The target is a CMP/dCMP-type deaminase domain-containing protein from Candidatus Vogelbacteria bacterium.

Target sequence: MNTKRTFRELALDIGRRSPCKIQVGAVLSDRKGRVISWGWNHYDDAHKSTVHAEEYAFKRANPDRIKTGGITLTVAGSHCNNHTSVYSRPCIGRCLKLVLKHKIKIIEYTTREGGWEKITVSSIK

Starting antibody Fv, numbered sequentially along each chain: VH: EVQLQQSGPELEKPGASVKISCMASGYTFTYYTMNWVKQSNGKSLEWIGNIDPGNGKTRYNQKFKDKATLTVDKSSSTAYMQLKSLTSEDSAVYYCARGDGDDEKRQALDYWGQGTSVTVSS VL: DIVMTQSPATLSVTPGDRVSLSCRASQSIDYYLHWYQQKSHESPRLLIKYAVLTVIPSRFSGSGSGSDFTLSINSVEPEDVGVYYCQNSGGSVFTFGSGTKLEIK

All structures and changes in binding described here are predicted, not measured.

## Heavy-chain Y31F

Heavy-chain Tyr31 in CDR-H1 packs against target Arg112 and Glu113. Predicted affinity following Y31F turns out essentially unchanged. Phe keeps both contacts, suggesting the hydroxyl adds little. The parent sequence stays.

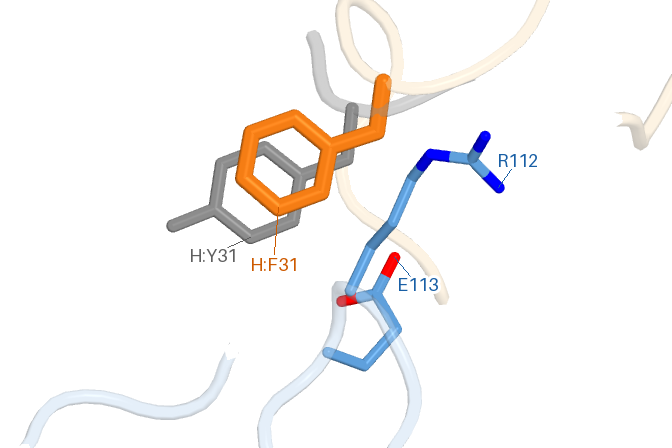
Heavy-chain Y31F beside target Arg112 and Glu113, with the old side chain gray, the new one orange and the target blue. The close-ups each come from a single predicted structure, whose polar contacts are dashed; the text counts only contacts that most of the models share.

## Heavy-chain Y31G/Y32D/D102G, light-chain V52L

Heavy-chain Tyr31 and Tyr32 contact target Glu113, and heavy-chain Asp102 forms a salt bridge with target Arg89. Light-chain Val52 touches target Leu96, Leu100 and Ser122.

The variant's modelled grip loosens sharply, and it is dropped. No reliable pose emerges. Losing two rings and a salt bridge could explain this, but no replacement is isolated.

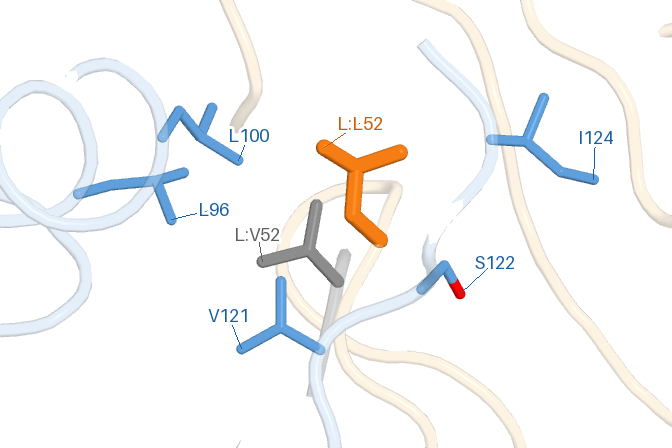
Light-chain V52L with target Leu96, Leu100 and Ser122.

## Light-chain T54S

Light-chain Thr54 in CDR-L2 makes a backbone-to-backbone hydrogen bond with target Thr120 and also bonds to target Ser122.

T54S is a predicted gain for binding and enters the parent sequence. Ser keeps both bonds, so the contacts do not explain the improvement.

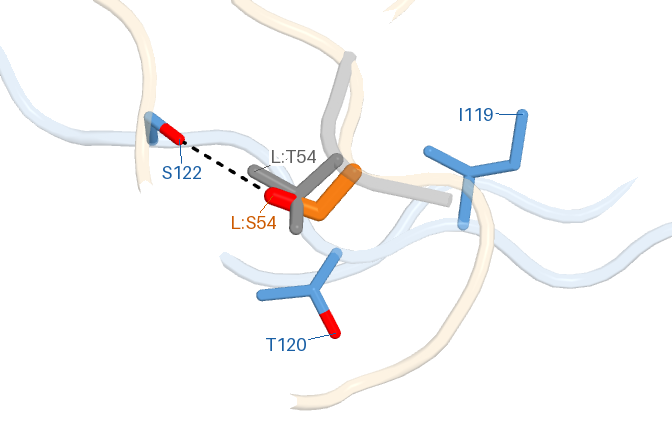
Light-chain T54S with target Ile119, Thr120 and Ser122.

## Heavy-chain T28V, light-chain Y31W/K49D

Heavy-chain Thr28 hydrogen-bonds to target Glu113. Light-chain Tyr31 rests on target Ile92, Leu96 and Leu100, while framework Lys49 bonds to target Tyr109 and pairs with target Glu117.

Computed affinity turns out much lower, and the parent sequence stands. The binding geometry is uncertain. Placing Asp near target Glu117 could turn attraction into repulsion, though the other replacements may contribute.

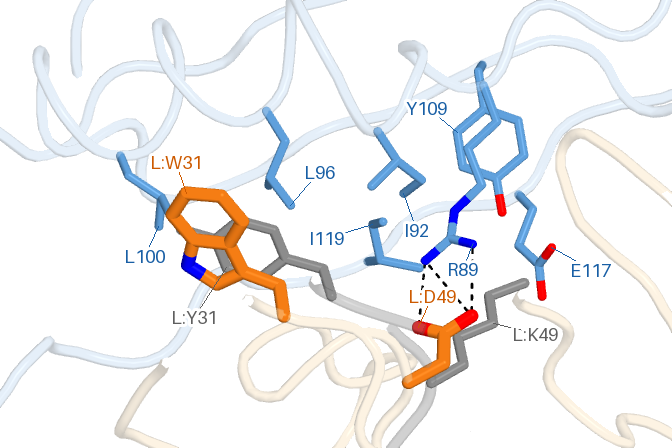
Light-chain Y31W/K49D with target Ile92, Leu96, Leu100, Tyr109 and Glu117.

## Heavy-chain D110R, light-chain Y31L/F94W

Heavy-chain Asp110 and light-chain Phe94, both in CDR3 loops, make no lasting target contact. Light-chain Tyr31 covers target Ile92, Leu96 and Leu100.

The predicted grip tightens, and this variant becomes the parent sequence. Light-chain Leu31 covers the same hydrophobic patch, Trp94 makes no steady contact, and heavy-chain Arg110 grazes target Glu117. Elsewhere, light-chain Asp30 pairs with target Lys97, and light-chain Leu53 reaches target Leu96. Better charge matching may help, but the credit cannot be divided.

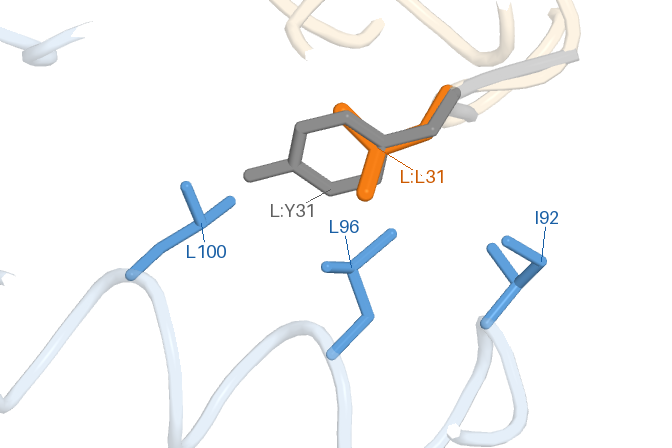
Light-chain Y31L with target Ile92, Leu96 and Leu100.

## Heavy-chain Y31F/T33G, light-chain L31Y/L53F

Heavy-chain Tyr31 packs on target Arg112 and Glu113, with a backbone hydrogen bond to the former; Thr33 has no steady partner. Light-chain Leu31 occupies the hydrophobic patch, and Leu53 touches target Leu96, Ile107, Ile119 and Val121.

The combination is a computed gain for binding and is carried forward. Light-chain Phe53 keeps those four contacts and adds target Arg89, while the restored Tyr31 covers its patch. Heavy-chain Phe31 still packs but loses the backbone bond, Gly33 stays uninvolved, and the light-chain Asp30 salt bridge disappears. The larger ring at light-chain 53 plausibly fills the site better, though it is not tested alone.

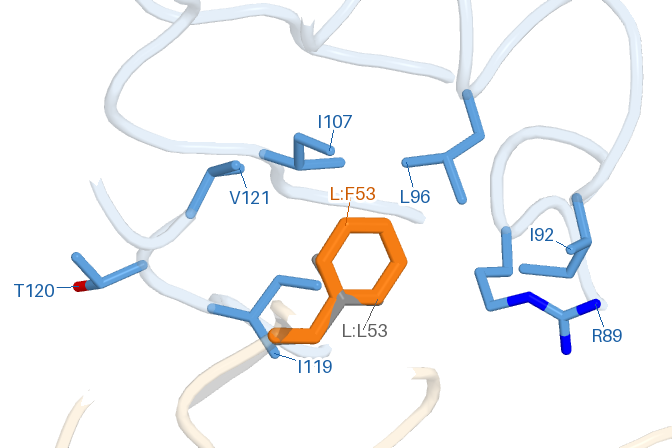
Light-chain L53F with target Arg89, Leu96, Ile107, Ile119 and Val121.

## Heavy-chain Y32F/D100N, light-chain Y31M/Y50L

Heavy-chain Tyr32 hydrogen-bonds to target Glu113, and heavy-chain Asp100 to target Tyr87. Light-chain Tyr31 covers the hydrophobic patch, while Tyr50 bonds to target Arg89 and packs on it and Ile92.

Predicted affinity turns out far lower, so the variant is set aside. It has no dependable pose. Removing two hydrogen-bonding tyrosines may outweigh any relief of repulsion between heavy-chain Asp100 and target Glu117.

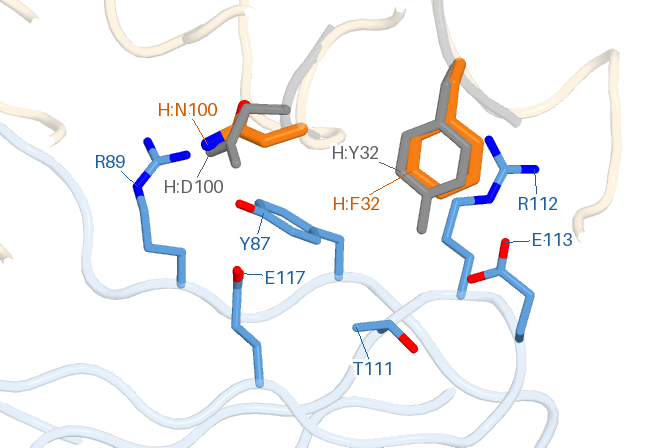
Heavy-chain Y32F/D100N, laid onto the parent's pose, with target Tyr87, Arg112, Glu113 and Glu117.

## Light-chain S54D

Light-chain Ser54 packs on target Thr120 and shares a backbone hydrogen bond with it.

The modelled grip of the S54D variant neither tightens nor loosens appreciably, and Ser stays. Asp keeps these contacts and adds packing and a hydrogen bond to target Ser122. An extra bond need not pay, perhaps because the carboxylate must shed water to form it.

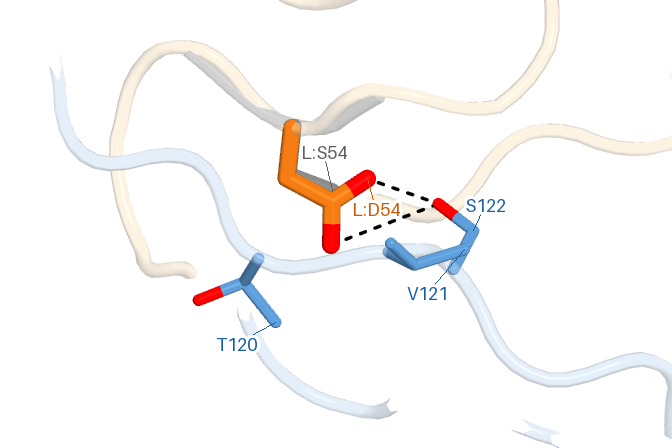
Light-chain S54D with target Thr120, Val121 and Ser122.

## Heavy-chain F31Y, light-chain V52L/F53L/S54T

Heavy-chain Phe31 packs on target Arg112 and Glu113. Light-chain Val52 touches target Leu100 and bonds through its backbone to target Ser122. Its neighbours Phe53 and Ser54 sit on the target's hydrophobic cluster and Thr120, respectively.

This set is a large predicted loss for binding and is discarded. The light-chain backbone bonds survive, but Leu53 loses target Arg89 and Leu96, and Thr54 stops packing on target Thr120. Heavy-chain Tyr31 trades packing on target Glu113 for a backbone bond to Arg112. Poorer packing is a likely cause, though light-chain Leu52, now also touching target Ser122, may share the blame.

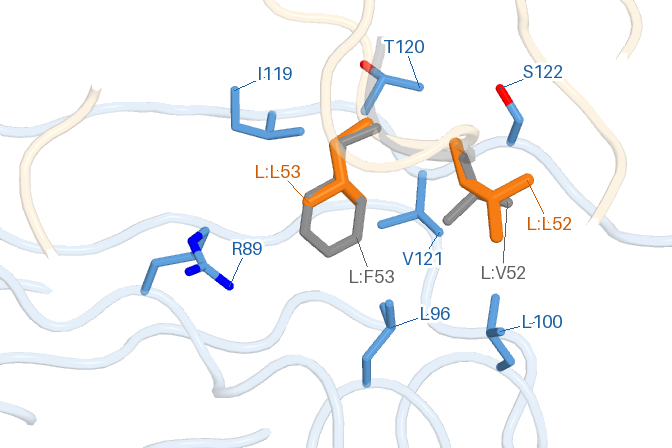
Light-chain V52L/F53L with target Arg89, Leu96, Leu100, Ile119, Val121 and Ser122.

## Heavy-chain F31R

Heavy-chain Phe31 lies against target Arg112 and Glu113. Computed affinity following F31R turns out lower, and Phe is kept.

Arg packs on target Arg112 and bonds to its backbone, but leaves Glu113. Heavy-chain Thr28 gains a bond to target Glu113 and heavy-chain Asp103 a salt bridge to target Arg112, while light-chain Ser54 loses its packing. Since Tyr and Phe perform alike here, a ring probably suits this spot better than another positive charge.

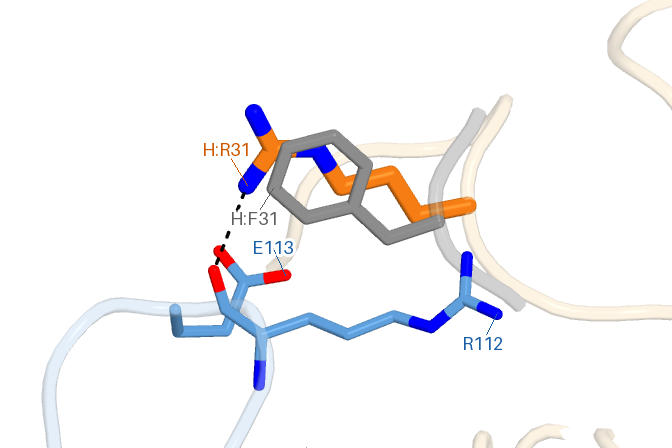
Heavy-chain F31R with target Arg112 and Glu113.

## Heavy-chain F31W, light-chain Y32L/Y50S/V52T

Heavy-chain Phe31 contacts target Arg112 and Glu113. Light-chain Tyr32 and Tyr50 both pack on target Ile92, Tyr50 also holds target Arg89, and Val52 meets target Leu100.

The predicted grip loosens greatly, leaving the parent sequence in place. No convincing pose is found. Stripping both rings from target Ile92 is one possible reason.

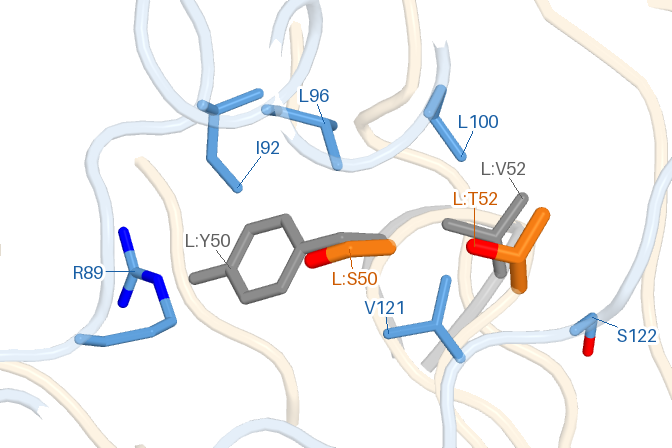
Light-chain Y50S/V52T, laid onto the parent's pose, with target Arg89, Ile92, Leu100 and Ser122.

## Heavy-chain F31W/D100F, light-chain Y50D/V52S

Heavy-chain Phe31 rests on target Arg112 and Glu113, and Asp100 bonds to target Tyr87. Light-chain Tyr50 and Val52 cover target Arg89, Ile92 and Leu100.

The set is a large computed loss for binding and is not kept. Its placement is unresolved. Small polar residues at light-chain 50 and 52 probably cover nonpolar surface poorly, but the heavy-chain replacements could matter too.

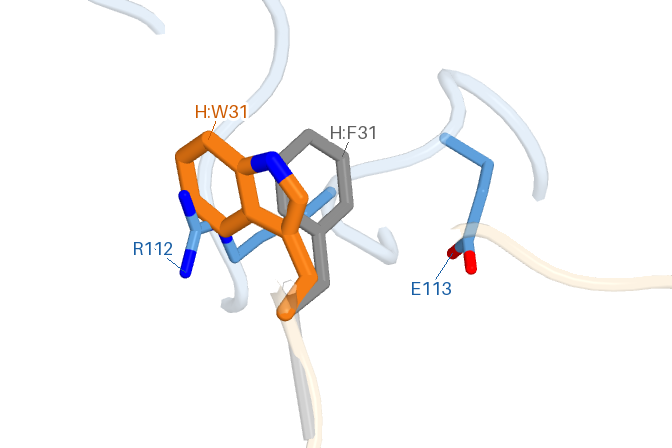
Heavy-chain F31W, laid onto the parent's pose, with target Arg112 and Glu113.

## Heavy-chain Y27N/F31A/D102L, light-chain Y50H

Heavy-chain Tyr27 brushes target Glu113, Phe31 packs on target Arg112 and Glu113, and Asp102 leans on target Tyr87. Light-chain Tyr50 engages target Arg89 and Ile92.

Predicted affinity turns out much lower, and the parent sequence remains. The model settles on no trustworthy pose. Lost aromatic packing on both chains may be responsible.

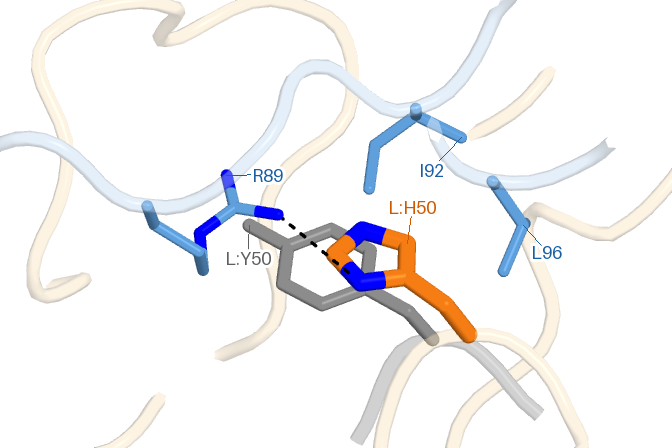
Light-chain Y50H with target Arg89, Ile92 and Leu96.

## Heavy-chain D100L/D102E, light-chain S54R

Heavy-chain Asp100 and Asp102 contact target Tyr87, and light-chain Ser54 sits against target Thr120.

The modelled grip loosens markedly, and the variant is dropped. Heavy-chain Leu100 loses the hydrogen bond and only skims target Tyr87. Yet heavy-chain Glu102 gains a salt bridge to target Arg89, heavy-chain Phe31 bonds to target Arg112, and light-chain Arg54 adds packing on target Ser122. The lost bond may matter, but the contacts hardly explain so large a fall.

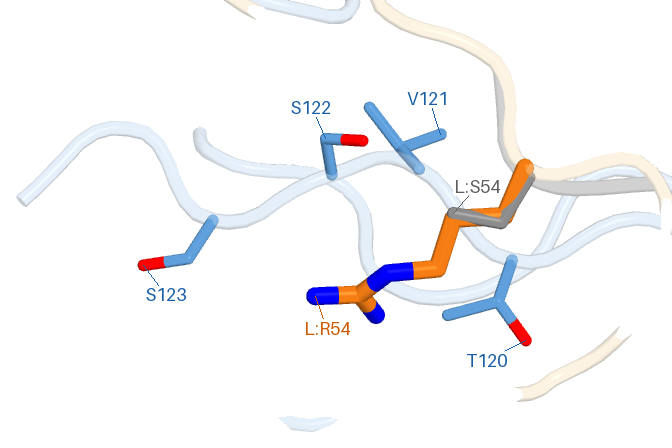
Light-chain S54R with target Thr120, Val121 and Ser122.

## The resulting design

The best design carries heavy-chain Y31F/T33G/D110R and light-chain L53F/T54S/F94W. It is predicted to bind far better than the start, with moderate confidence in the modelled interface.

Final sequence: VH: EVQLQQSGPELEKPGASVKISCMASGYTFTFYGMNWVKQSNGKSLEWIGNIDPGNGKTRYNQKFKDKATLTVDKSSSTAYMQLKSLTSEDSAVYYCARGDGDDEKRQALRYWGQGTSVTVSS VL: DIVMTQSPATLSVTPGDRVSLSCRASQSIDYYLHWYQQKSHESPRLLIKYAVFSVIPSRFSGSGSGSDFTLSINSVEPEDVGVYYCQNSGGSVWTFGSGTKLEIK

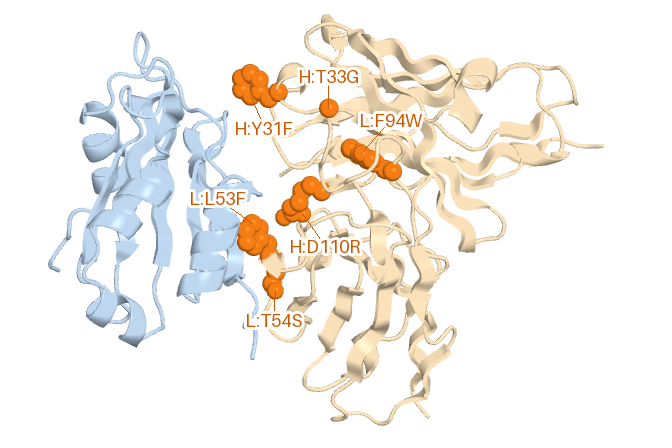
The whole final complex, with the target pale blue, the binder pale orange and side chains that differ from the start as orange spheres.

The predictions favor hydrophobic light-chain cover over target Ile92, Leu96, Leu100, Ile107, Ile119 and Val121: Tyr or Leu at 31, Tyr at 32 and 50, Val at 52 and Phe at 53. Light-chain 52 and 54 pair their backbones with target Ser122 and Thr120, and Ser or Asp suits 54. Light-chain Lys49 complements target Glu117.

On the heavy chain, they favor Phe or Tyr at 31 against target Arg112 and Glu113, Tyr32 bonding to target Glu113, and Asp100 and Asp102 beside target Tyr87.

They disfavor Arg at heavy-chain 31. Every variant that replaces light-chain Lys49, Tyr50 or Val52, or heavy-chain Tyr32, Asp100 or Asp102, also fares far worse in prediction, although always alongside other replacements. Extra polar contacts alone are no sign of better predicted binding.